Side-chain replacements in a nanobody against 4-carboxymuconolactone decarboxylase

The target, 4-carboxymuconolactone decarboxylase from Actinomycetes: MKTFSGYEMSTRAAAGREVYARNFGVDAAEVERIMTEHAGAAFTREAYEAAGGPGWQSPALTDRERSIAVISALVALNVTDGRLSTYLALARRTGIDEEGLTALMILLSAYLGQPYTSLAMEAVRRTAGLDVGSSTGSAAN

The starting nanobody: QVQLQESGGGLVQAGGSLRLSCAASGNSLRYSNAGWYRQAPGKEREFVAAINYMGGTKYADSVKGRFTISRDNAKNTVYLQMNSLKPEDTAVYYCASDDGKYWGQGTQVTVSS

Backbone model:
Amino acid sequence: MKTFSGYEMSTRAAAGREVYARNFGVDAAEVERIMTEHAGAAFTREAYEAAGGPGWQSPALTDRERSIAVISALVALNVTDGRLSTYLALARRTGIDEEGLTALMILLSAYLGQPYTSLAMEAVRRTAGLDVGSSTGSAAN
Amino acid sequence: QVQLQESGGGLVQAGGSLRLSCAASGNSLRYSNAGWYRQAPGKEREFVAAINYMGGTKYADSVKGRFTISRDNAKNTVYLQMNSLKPEDTAVYYCASDDGKYWGQGTQVTVSS
């Protein structure tokens, strides 16, 4: 047994694939097919290794805290499409309510400016149980 | 900036099948979450099915096992395969993209007994 709890590269990649499967509500085989089709095998393998590492696996963070971090990064990059919606859904099912998401966008506006954060705030409002309803397996909270 | 056009609606006998299409123009659906909703006369619009940009799906209990949502990003199109149709499925069906930012004008589905 290795000194770091028997971590293996294939074990790490498998754990990362499960993070994507959980976050998107698809089984692991479907994650593999879809991500490979979209980004190619090499990029997908590296994405699994990253998601299988401490960022998503360490007990020092909760998924609630991870959702805040990923949302903040996406907003800073002006990514407000389904990629942002995925982590807004994760934030909601881990207990961040609409007041909390609004407070997060207000906080971010001090650092990023209102043009980017207003687009993100539109996504928050649009995904908050609008006529469309949840599209990605969001838990009702 | 995205326009959605539904097609494939019509009149069908109970037990039959239809395939609805939602073609998008003006921008790609590649990173868009999409869904189907329906509204029967005198009723509120209700959720039918959704598909996220990675292919994860969700269905209303009333259609689970009978309807299948899918997407083809190369054709910029979302589909709803409707099998084992019942008269209570009669409604105008709407496509929505980008978590409800864009909506189509709807296509009528009528299921006769």

The site is mostly helical. Target F24, I34 and M35 offer a hydrophobic patch near H38, while D81, G82, R83, S85 and T86 form a more polar stretch. The binder meets these regions with CDR1 and CDR2, and its CDR3 reaches target S85, R126 and T127. Numbering runs sequentially along each chain, without an antibody scheme.

All structures and outcomes here are computed predictions, not measurements, and real binding may differ. Each mutant is made from and compared with the baseline, the best design so far.

1. Is N52->L in CDR2 likely to make the binder stickier toward the target? No, predicted binding is about the same. Binder N52 hydrogen-bonds to the backbone of target F24, whereas leucine only grazes that residue and the pose shifts. The bond appears dispensable, but the baseline keeps N52.

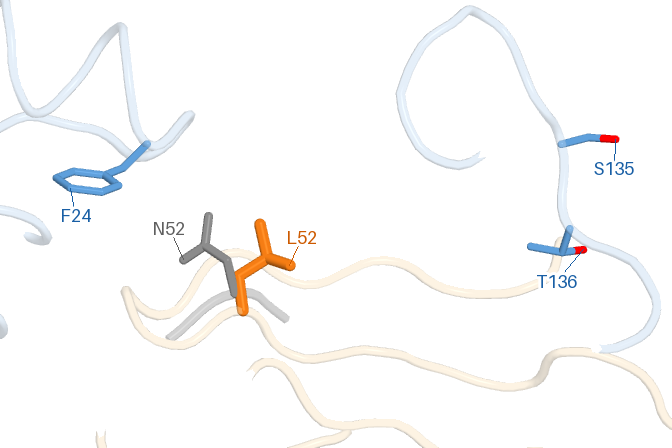
N52->L beside target F24, S135 and T136, with the old side chain gray, the new one orange and target residues blue. Dashes in these pictures mark polar contacts in a single prediction; a bond that most other predictions lack is treated as absent in the text.

2. How is the thermodynamic favourability of binding affected by Y31->Q in CDR1 together with N52->L? It is predicted to go down. Glutamine keeps the backbone hydrogen bond to target G82 but loses tyrosine's packing against D81 and R83. Binder L52 has no stable contact, and in the shifted pose binder Y53 leaves target F24 for H38. Since N52->L alone changes little, Y31->Q is the likelier cause. Neither is kept.

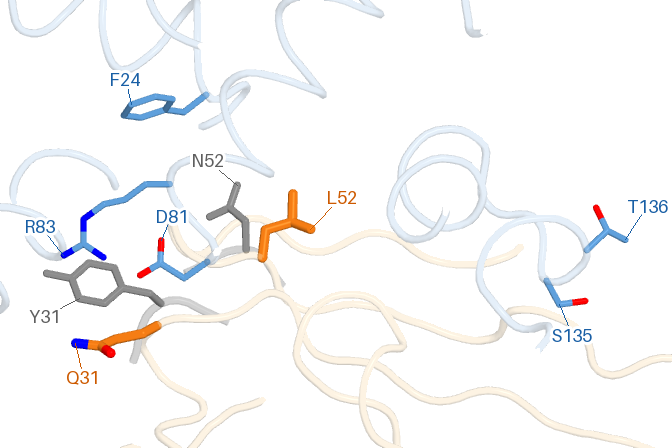
Y31->Q and N52->L, with target F24, D81 and R83.

3. If you tried Y53->R and G56->L in CDR2, what outcome would you anticipate? A large predicted decline. Binder Y53 rests against target F24, G82 and R83, and G56 skims target F24 to V26. The mutant cannot be placed reliably, so its contacts are unknown. Arginine might be repelled by target R83, or leucine might lack room, but the two cannot be separated. Both are dropped.

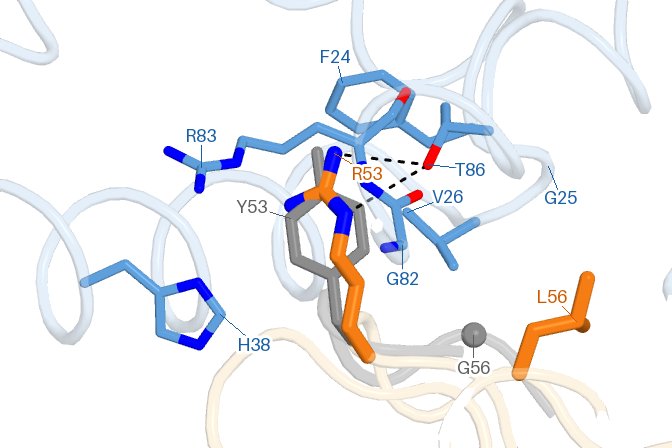
Y53->R and G56->L, with target F24, G25, V26, G82 and R83.

4. Are G55->H and K58->T in CDR2 likely to make the binder stickier? Yes, it is predicted to be stickier. Binder G55 only brushes target V26 and I34, whereas histidine lays its ring against I34. Binder K58 has no consistent partner, and threonine just reaches target S138 as the pose moves. Covering hydrophobic I34 may help, though neither replacement is tested alone. Both enter the baseline.

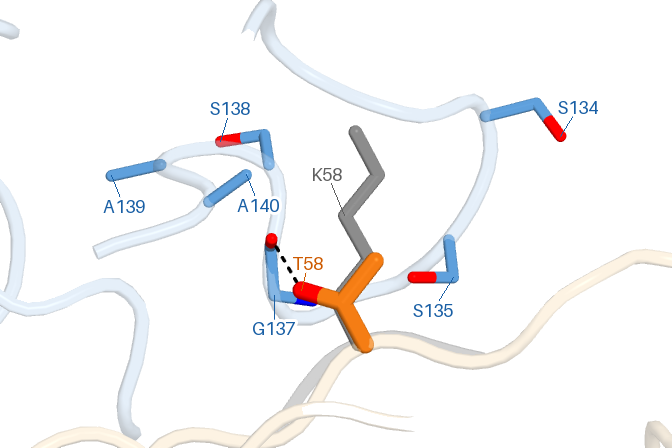
K58->T, with target S134, S135 and G137 to A140.

5. How does Y31->K affect the thermodynamic favourability of binding? It is predicted to fall sharply. The backbone bond to target G82 survives, but a ring lying against target D81 and R83 gives way to a positive charge near R83. The pose shifts, and binder R30 stops packing against target H38. Lost packing and charge repulsion plausibly both contribute. Y31 stays.

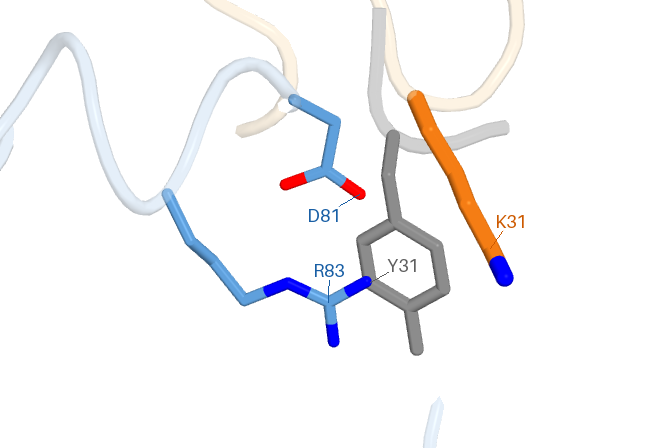
Y31->K, with target D81 and R83.

6. What would you anticipate from N33->L in CDR1? A decline in predicted binding. Asparagine lightly touches target G82 and S85, while leucine packs against S85 and V132. The binder repositions, gaining contacts with target L130 to V132 but losing the one between its Y31 and target D81. The added packing may not repay that disturbance, and N33 stays.

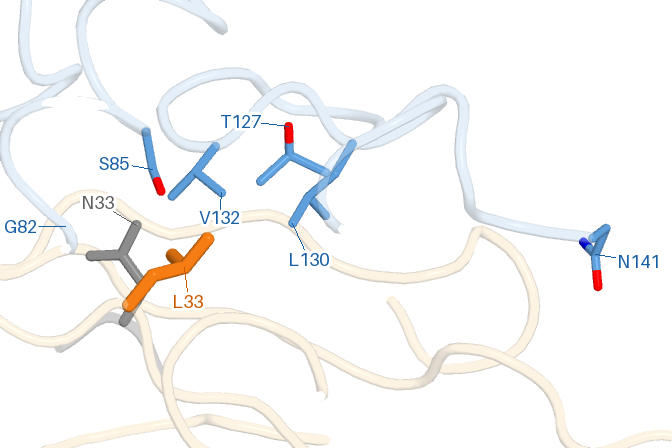
N33->L, with target G82, S85, L130 and V132.

7. Is S32->Y in CDR1 likely to make the binder stickier? No, it is expected to be about unchanged. Serine has no lasting contact, while tyrosine leans on target D81, and the altered pose brings binder F47, A50 and N52 against target L130 or V132. More contact evidently need not mean better predicted binding. The baseline keeps S32.

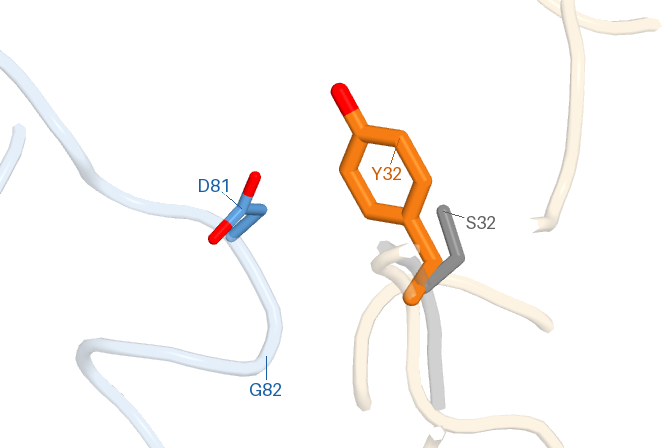
S32->Y, with target D81 and G82.

8. What does Y53->W do to the thermodynamic favourability of binding? It is predicted to go up. Tryptophan retains tyrosine's packing with target F24, G82 and R83, adds H38, and hydrogen-bonds to T86 and the G82 backbone. Binder D99 also gains contact with target L130. The indole, a broad ring with a polar NH, seems well suited to this meeting of hydrophobic and polar surfaces. W53 joins the baseline.

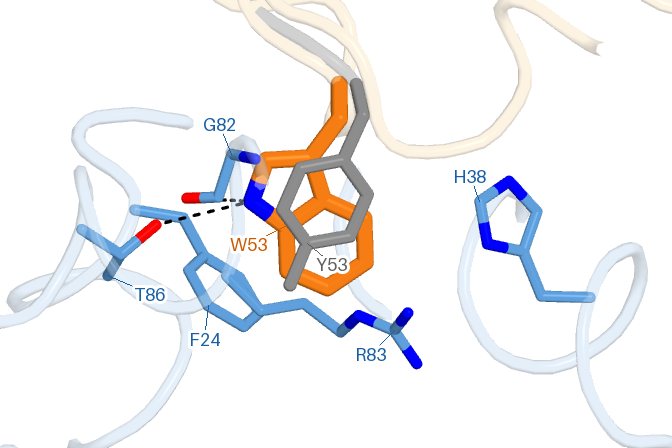
Y53->W, with target F24, H38, G82, R83 and T86.

9. If you tried Y31->I, what would you expect for binding? A large decline is predicted. Isoleucine still packs against target D81 and R83 and keeps the backbone bond to G82. Elsewhere, binder M54 gains target V31 and binder D99 loses target L130. These contacts do not explain so large a drop. Taken with glutamine and lysine, the result suggests a need for tyrosine's flat ring, perhaps to lie along target R83. Y31 is retained.

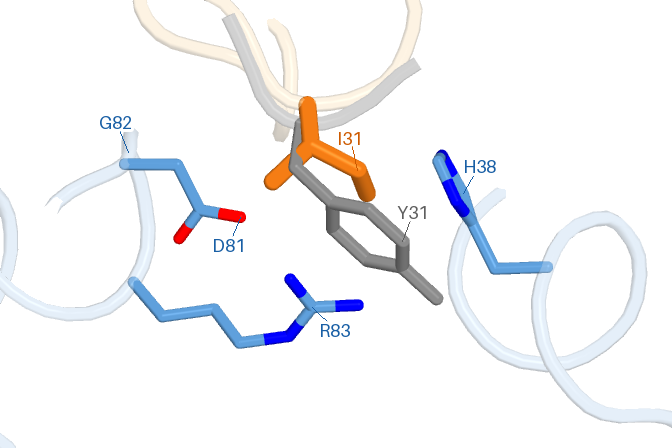
Y31->I, with target H38, D81, G82 and R83.

10. Is N52->T likely to make the binder stickier? Yes, modelled binding improves. The hydrogen bond to the target F24 backbone disappears, threonine finds no stable partner, and binder D99 leaves target L130 as the pose shifts. The contacts do not account for the gain. Since leucine brings no benefit in the starting design, threonine's small, branched side chain may help shape CDR2, though its neighbours have also changed. T52 is carried forward.

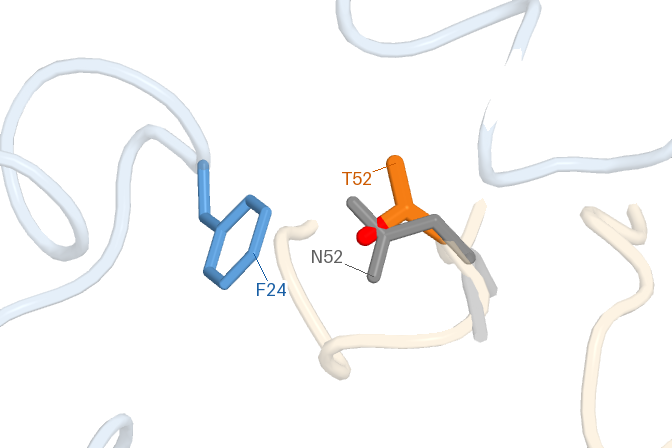
N52->T, with target F24.

11. How is the thermodynamic favourability of binding affected by D98->N in CDR3? It is predicted to be essentially unaffected. Although the pose moves, both residues hydrogen-bond to target R126 through their backbone, so the negative charge appears to matter little. The baseline keeps D98.

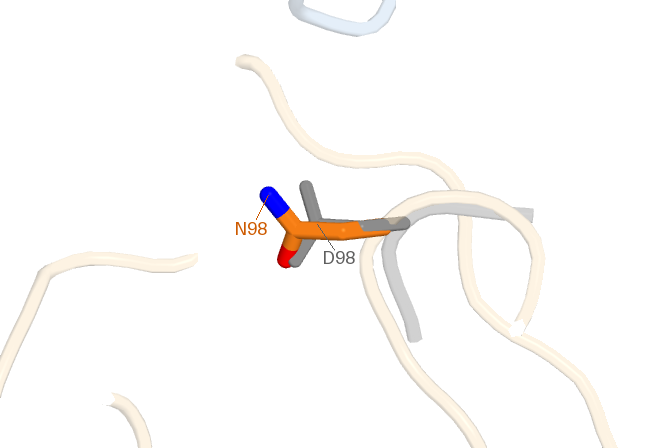
D98->N, with no target residue close enough to be drawn.

12. What outcome would you anticipate from M54->W in CDR2? A steep decline in predicted binding. Methionine sits against target F24 and I34, and tryptophan touches both plus M35, so the contacts alone offer no explanation. A slender, flexible chain may fit this hydrophobic patch better than a rigid double ring. M54 stays.

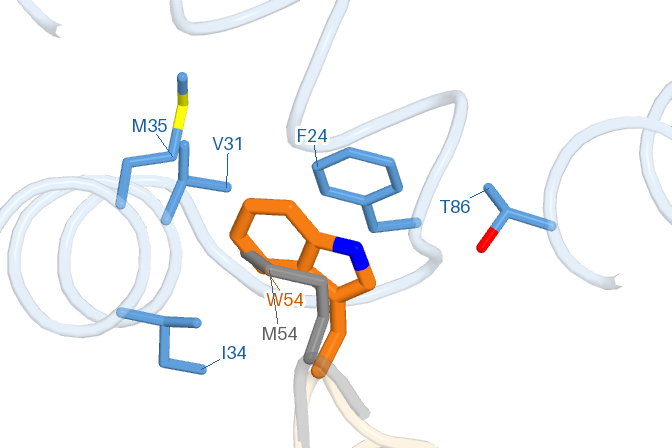
M54->W, with target F24, V31, I34, M35 and T86.

13. Is G100->S in CDR3 likely to make the binder stickier? No, computed binding hardly changes. Glycine grazes target R126 and V132, and serine, in a shifted pose, grazes only R126. The added hydroxyl seems to find nothing useful, and G100 stays.

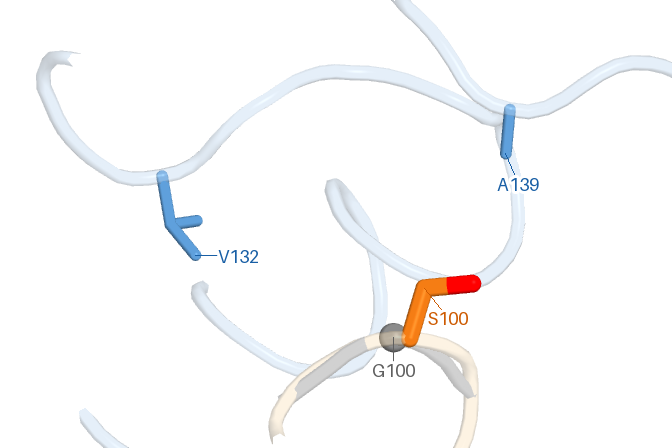
G100->S, with target V132 and A139.

14. How does the thermodynamic favourability of binding respond to D98->P? It is predicted to drop a long way. The backbone hydrogen bond to target R126 gives way to a faint touch, and the pose shifts. Proline lacks a backbone NH and restricts loop shape, either of which could break the bond. As asparagine is tolerated, the backbone probably matters more than the charge here. Proline is not kept.

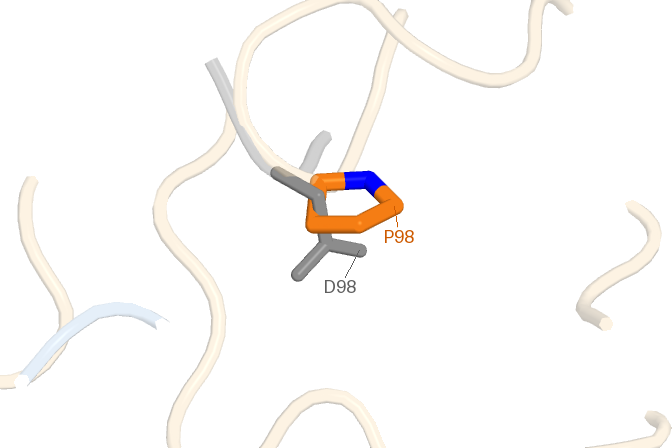
D98->P, with no target residue near enough to be shown.

15. If you tried R30->K in CDR1 with M54->W, what would you anticipate? A large predicted decline. The pose shifts, yet lysine packs against target H38 as arginine does, and tryptophan meets target F24 and I34 as methionine does, leaving the loss unexplained by contacts. M54->W is very damaging alone and could suffice here, so the effect of R30->K is unknown. Neither is adopted.

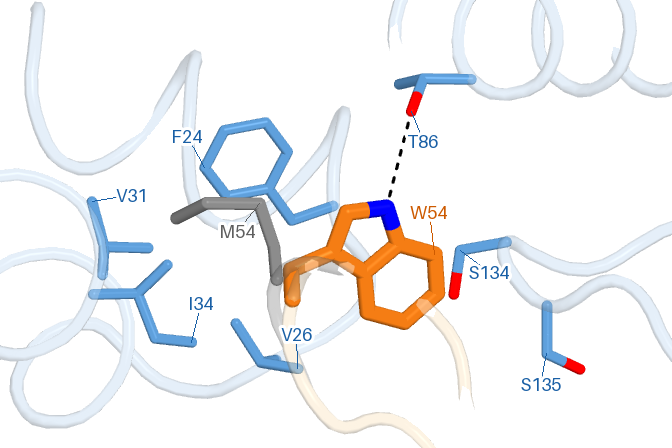
M54->W, with target F24, V26, V31, I34 and T86.

The best design overall is mutant 10, which carries N52->T, Y53->W, G55->H and K58->T. It is predicted to bind far better than the start, with a confidently modelled interface.

Its sequence: QVQLQESGGGLVQAGGSLRLSCAASGNSLRYSNAGWYRQAPGKEREFVAAITWMHGTTYADSVKGRFTISRDNAKNTVYLQMNSLKPEDTAVYYCASDDGKYWGQGTQVTVSS

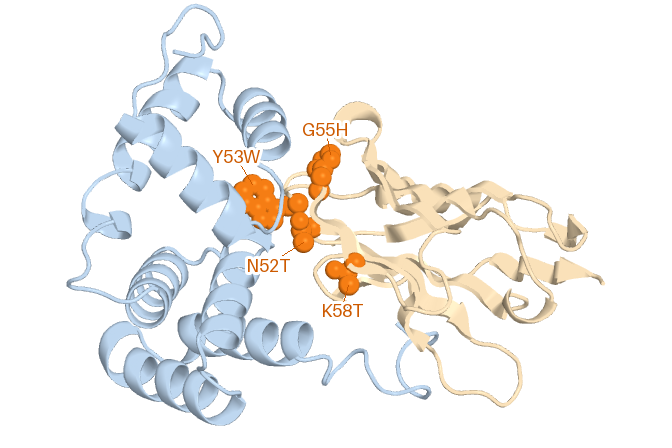
The final complex, with the target pale blue, the binder pale orange and the side chains that differ from the start as orange spheres.

What does this target want from a binder? The predictions favour aromatic rings around target G82 and R83: tyrosine at binder position 31, and tryptophan at 53, where it both packs and hydrogen-bonds. They favour flexible methionine at 54 against target F24 and I34, threonine at 52, and histidine at 55 on target I34, tested only together with threonine at 58.

In CDR3, they favour a backbone at 98 that can bond to target R126, with either aspartate or asparagine. Binder D99 meets target S85 and T127, and binder R30 meets H38. Framework residues Y37, R45, Y94 and W103 reach target V132, S138 or A139, though none of these supporting contacts is tested in isolation.

The predictions disfavour the non-aromatic replacements tried at binder position 31, leucine at 33, tryptophan at 54, proline at 98, and arginine at 53 paired with leucine at 56. Extra bulk pays only at some positions, even when it adds contacts.